The binder, a nanobody, covered a surface of a DUF3783 domain-containing protein from Clostridium where helices flank a stretch of strand, with hydrophobic side chains lying among charged ones. The target sequence may be one domain of that protein.

Target: MLNNQKTVLVYGFSQEQSSVLNSDKYDTVIVSKEMINMKLKDIIDGLRFETFESNSSKEQVVVFNNFTDEELKIMLSIIKGISPNAIKAVVTPTSINWSFKYLVEHLVEEREWYKANAKK

Starting nanobody: QVQLVESGGGLVQAGGSLRLSCAASERTFHIVAMGWFRQAPGKEREFVAAIDLFGGSTDYADSVKGRFTISRDNNKNTISLQMNSLKPEDTAVYYCAAAGIYLGDDLDNRYLHWGQGTQVTVSS

Numbering is sequential along each chain, without an antibody scheme. CDR3 made most of the starting interface, pairing its backbone with target K88 and V90 and reaching D69 on one side and W113 and Y114 on the other. CDR1 and CDR2 lay against target T92 to T94 and W98. All structures and binding outcomes here were computed, and none was measured. Each step was built on and compared with the reference, the best design up to then.

## Step 1: positions 101, 103 and 112

Changing I to W at position 101, L to F at 103 and L to V at 112, all in CDR3, was predicted to impair binding. Binder I101 had packed against target W98, H106 and L107, binder L103 among F64, L72 and L76, and binder L112 against W113 and Y114. The variant could not be placed reliably. The aromatics may have been too bulky, though no single substitution could be blamed.

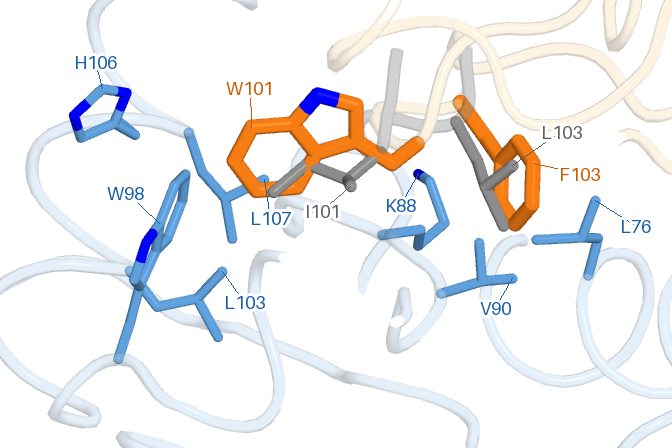
Substitutions I to W at 101 and L to F at 103 near target L76, V90 and W98, with old side chains gray, new ones orange and target residues blue. In every panel, a dashed line is a polar contact in that particular model; only those that persist from model to model count as bonds in the text.

## Step 2: positions 102, 103 and 109

The combination of Y to D at position 102, L to R at 103 and N to I at 109 was inferior by the score. Binder Y102 had lain against target I87, L107, E110, R111 and Y114, and N109 had hydrogen-bonded to Y114. No dependable pose emerged, plausibly because burying charges at 102 and 103 costs them their hydration.

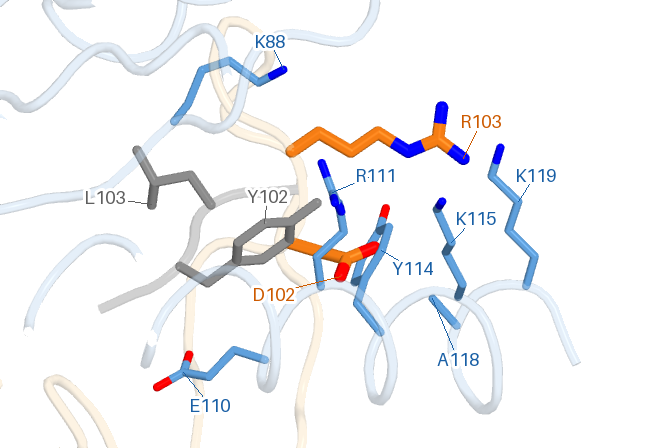
Substitutions L to R at 103 and Y to D at 102, laid onto the earlier pose near target K88, E110 and R111.

## Step 3: positions 29, 54 and 103

Substituting F to Y at position 29, F to I at 54 and L to F at 103 was predicted to destabilize the complex. Binder F29 in CDR1 had only grazed target E110, while F54 in CDR2 had covered T92 and P93. The binding mode became uncertain. Every variant so far had replaced binder L103, which made it a suspect without isolating it.

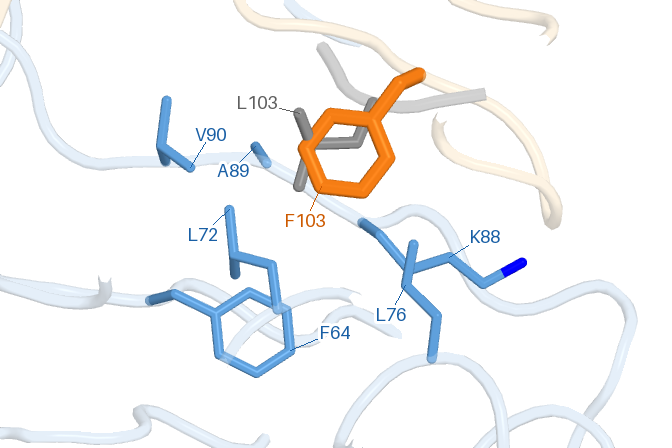
Substitution L to F at 103 among target F64, L72, L76 and V90.

## Step 4: position 32

V to I at position 32, in CDR1, left the score about level. Both side chains rested on target T92, so the extra carbon found no new partner, and binder N109 and L112 lost packing on target Y114 and W113, respectively. The reference kept valine.

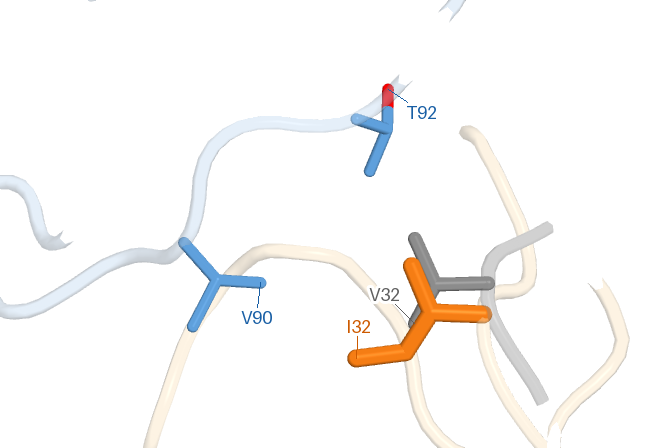
Substitution V to I at 32 beside target V90 and T92.

## Step 5: positions 101, 104 and 112

With I to N at position 101, G to P at 104 and L to F at 112, the design was superior by the score and became the reference. The asparagine kept the backbone bond to target V90 but traded hydrophobic packing for hydrogen bonds to E110. Binder F112 offered an aromatic ring to target W113 and Y114, which leucine had also contacted. Proline, like glycine, made little contact but may have stiffened CDR3. The credit could not be divided.

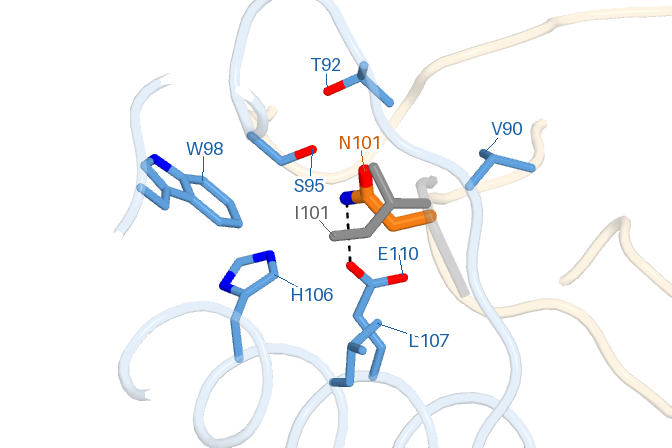
Substitution I to N at 101 near target V90, W98 and E110.

## Step 6: position 100

G to S at position 100 was predicted to improve binding and was carried forward. Glycine had only brushed target E110, whereas serine hydrogen-bonded to it, displacing binder N101 as its partner. Binder F54 also gained packing on target T92. A small hydroxyl probably suited the nearby carboxylate.

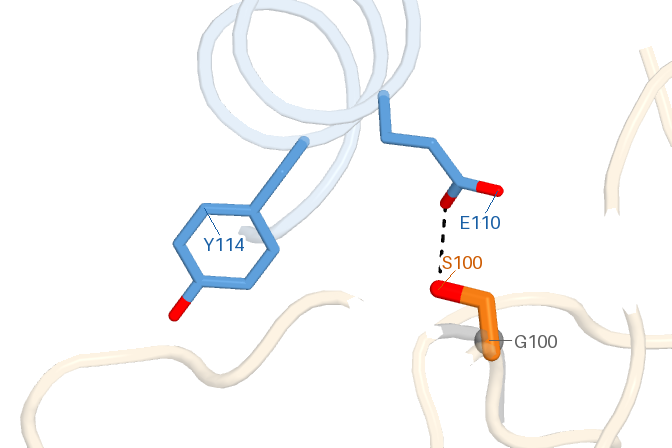
Substitution G to S at 100 beside target E110 and Y114.

## Step 7: position 110

On its own, R to L at position 110 was predicted to impair binding severely. The binder's arginine had formed a salt bridge with target D69, which leucine cannot do, and the model no longer placed the nanobody with confidence. That charge pair probably anchored this side of CDR3.

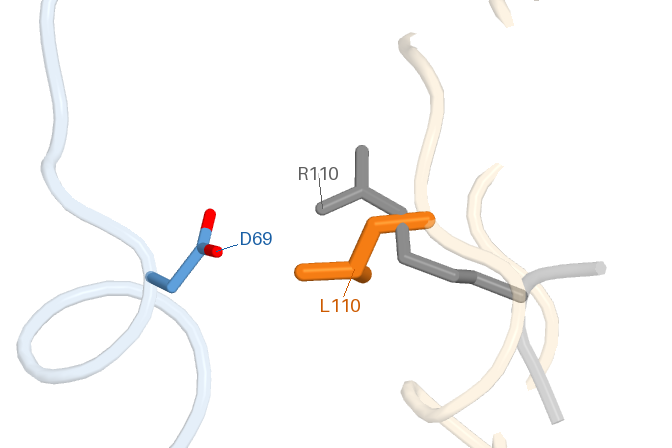
Substitution R to L at 110 opposite target D69.

## Step 8: positions 32, 101 and 107

A variant carrying V to L at position 32, N to G at 101 and L to T at 107 was far inferior by the score, with no reliable pose. Binder V32 had hardly contacted the target, but N101 had paired with the V90 backbone, and binder L107 had rested on target D69, K73 and L76. Glycine may have loosened the pairing, and threonine offered less nonpolar surface.

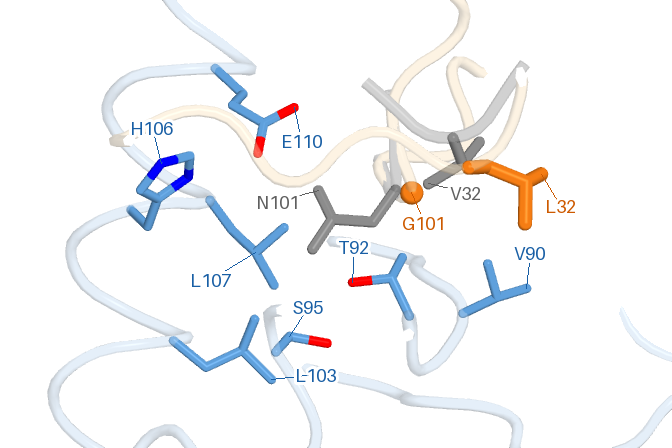
Substitutions N to G at 101 and V to L at 32 near target V90, T92 and E110.

## Step 9: position 104

P to N at position 104 was predicted to destabilize the complex greatly. In the reference, proline had come to lie against target Y114, which asparagine only skimmed. The nanobody shifted, taking binder F54 off target T92 and P93 and binder L103 off L76. New contacts, including a hydrogen bond from binder N101 to target S95, evidently did not compensate.

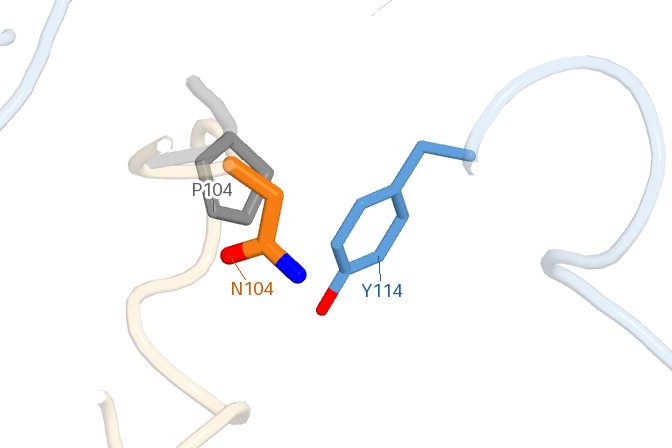
Substitution P to N at 104 beside target Y114.

## Step 10: position 104

P to S at position 104 was inferior by the score. Serine lost the packing on target Y114, and the pose again moved, with the same losses at binder F54 and L103. That both polar replacements did this suggested that proline's rigid, nonpolar ring helped seat the loop.

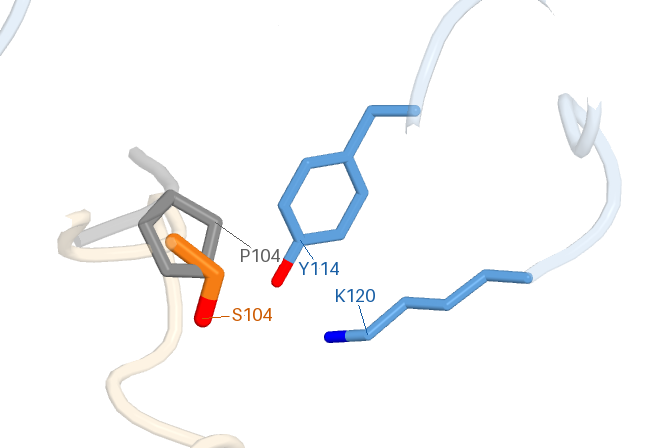
Substitution P to S at 104 near target Y114 and K120.

## Step 11: positions 102, 109 and 112

Together, Y to G at position 102, N to L at 109 and F to W at 112 were predicted to impair binding greatly. Glycine made a backbone hydrogen bond to target E110 but gave up the tyrosine's packing on I87, E110, R111 and Y114. Binder 109 went from marginal contact to nothing persistent, W112 held target Y114 but not W113, and P104 lost Y114. Removing the tyrosine ring was a likely contributor, though it was not tested alone.

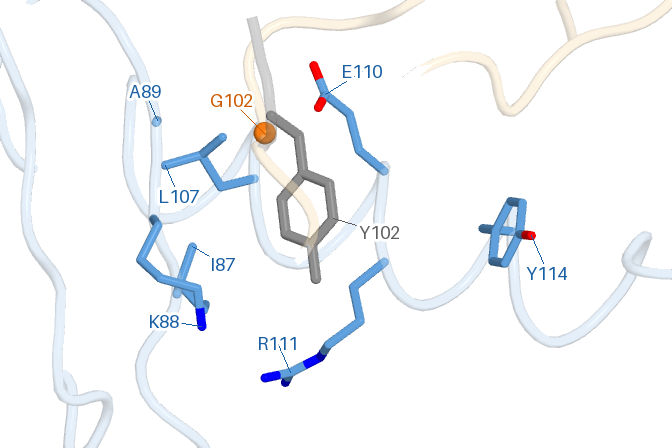
Substitution Y to G at 102 among target I87, L107, R111 and Y114.

## Step 12: position 101

N to I at position 101 was predicted to stabilize the complex and gave the new reference. The backbone bond to target V90 persisted, and the restored isoleucine added packing on target V90, W98 and L107. This hydrophobic site apparently preferred an aliphatic side chain, at least with S100 already engaging target E110.

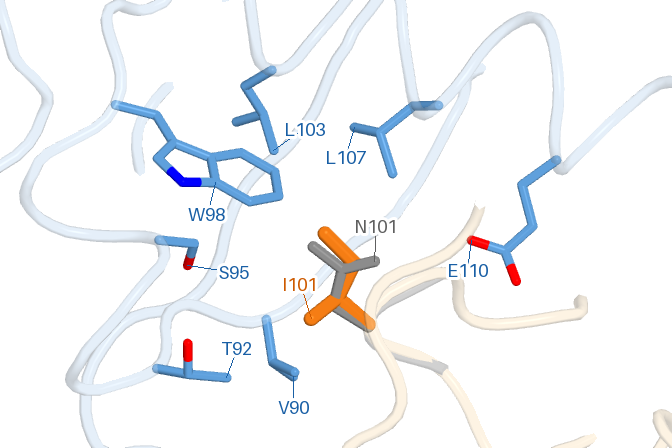
Substitution N to I at 101 among target V90, W98 and L107.

## Step 13: positions 29, 105 and 110

The set of F to R at position 29, D to V at 105 and R to F at 110 was far inferior by the score and yielded no trustworthy pose. Binder F29 had by now been lying on target E109, E110 and W113. Binder D105 and R110 had formed salt bridges with target K88 and D69, which neither replacement could make. Given step 7, losing the arginine may have been enough.

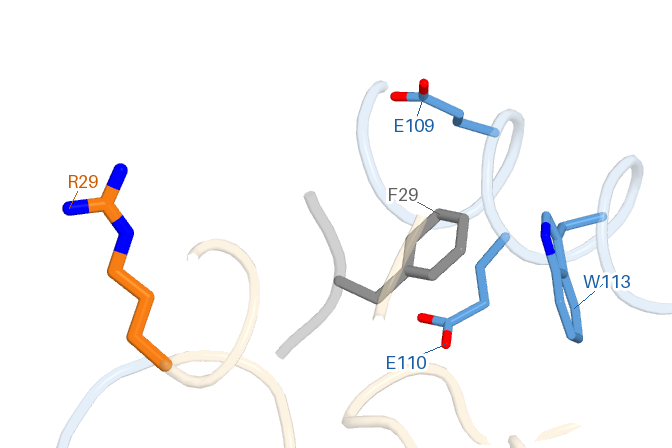
Substitution F to R at 29, laid onto the earlier pose near target E109, E110 and W113.

## Step 14: positions 29, 31 and 109

Changing F to S at position 29, I to L at 31 and N to H at 109 was predicted to improve binding, and all three were kept. CDR1 rearranged: S29 gave up the phenylalanine's contacts and only grazed target T94 and W98, H30 left T92 and T94, and binder R27 gained a salt bridge with target E109. Position 31 made no lasting contact before or after. In CDR3, H109 packed on target Y114, and F112 gained a backbone hydrogen bond to W113. These gains probably outweighed the losses, but no substitution was isolated.

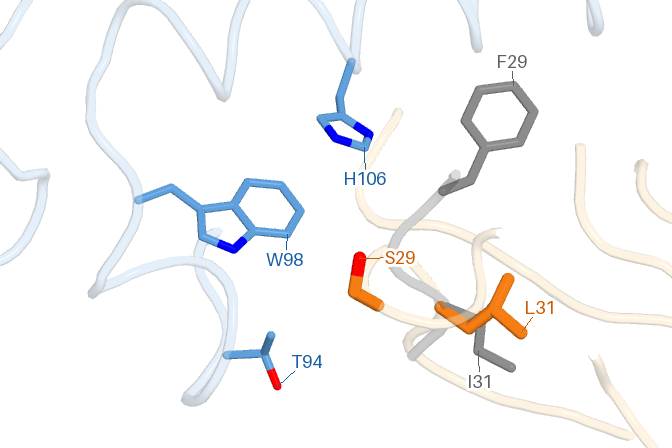
Substitutions F to S at 29 and I to L at 31 near target T94, W98 and H106, with the old binder laid onto the new pose.

## Step 15: positions 100, 101 and 103

S to A at position 100, I to L at 101 and L to W at 103 were together predicted to destabilize the complex greatly. Alanine could not make serine's hydrogen bond to target E110. Leucine kept target W98 but lost V90, backbone bond included, and L107. Tryptophan retained L72, L76 and K88 but lost F64, A89 and V90, suggesting that it was too large to sit as deeply.

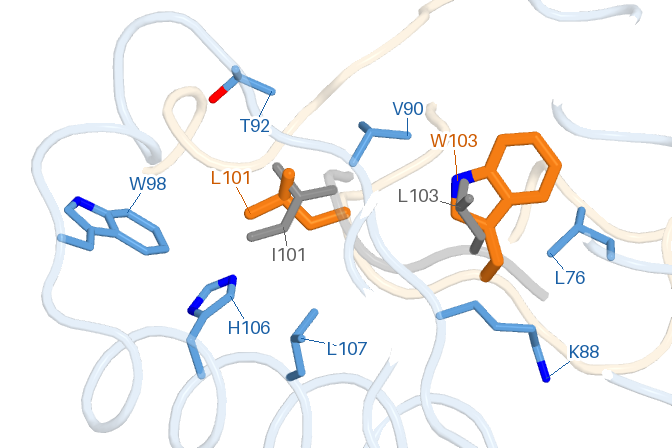
Substitutions I to L at 101 and L to W at 103 near target L76, V90 and W98.

## Step 16: position 112

F to W at position 112 was far inferior by the score. Tryptophan still packed on target W113 and Y114 and also reached E110, but the hydrogen bonds to W113 from its own backbone and from binder H113 disappeared. The larger ring probably pushed this end of CDR3 out of position.

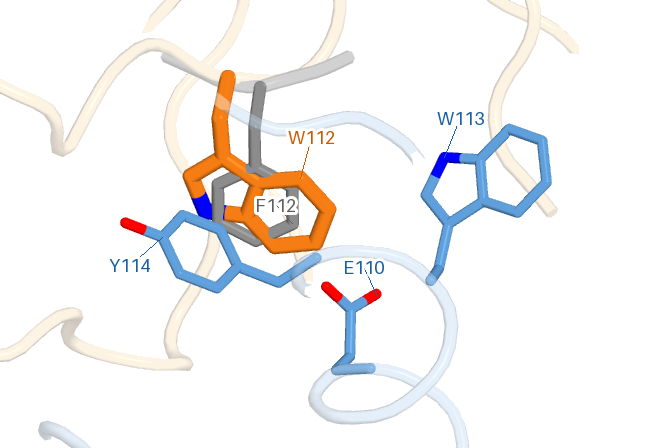
Substitution F to W at 112 beside target E110, W113 and Y114.

## What the predictions favored

The best design came from step 14. It had a confidently modelled interface, was far superior to the start by the score, and carried the new residues S29, L31, S100, P104, H109 and F112.

Final nanobody: QVQLVESGGGLVQAGGSLRLSCAASERTSHLVAMGWFRQAPGKEREFVAAIDLFGGSTDYADSVKGRFTISRDNNKNTISLQMNSLKPEDTAVYYCAAASIYLPDDLDHRYFHWGQGTQVTVSS

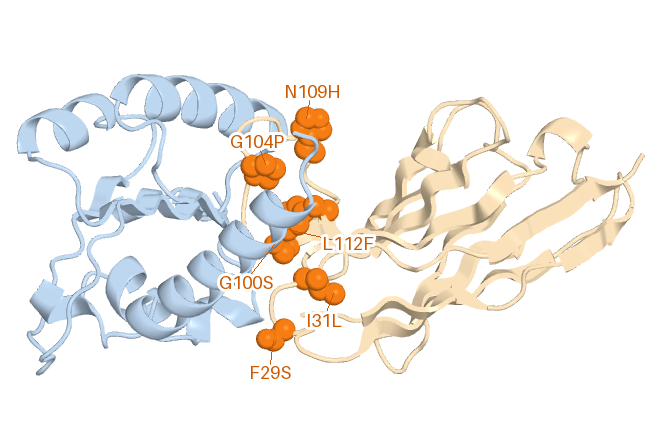
The final complex, with the target pale blue, the binder pale orange and side chains that differ from the start as orange spheres.

The predictions favored a CDR3 paired with the backbone of target K88 and V90, with isoleucine at binder 101 against W98 and leucine at 103 among F64, L72 and L76. Binder Y102, P104, H109 and F112 gathered around target Y114, binder L107 covered K73 and L76, and F54 covered T92 to T94. Single substitutions supported a small hydrogen-bond donor at binder 100 for target E110, isoleucine at 101, proline at 104, arginine at 110 for target D69, and phenylalanine over tryptophan at 112. Salt bridges from binder D105 to target K88 and from R27 to E109 completed the rim.

The predictions argued against removing the charge at binder 110, placing asparagine or serine at 104, or enlarging 112 to tryptophan. With less certainty, since these were tried only in combination, they also disfavored aromatic or charged residues at 103 and removing the ring at 102.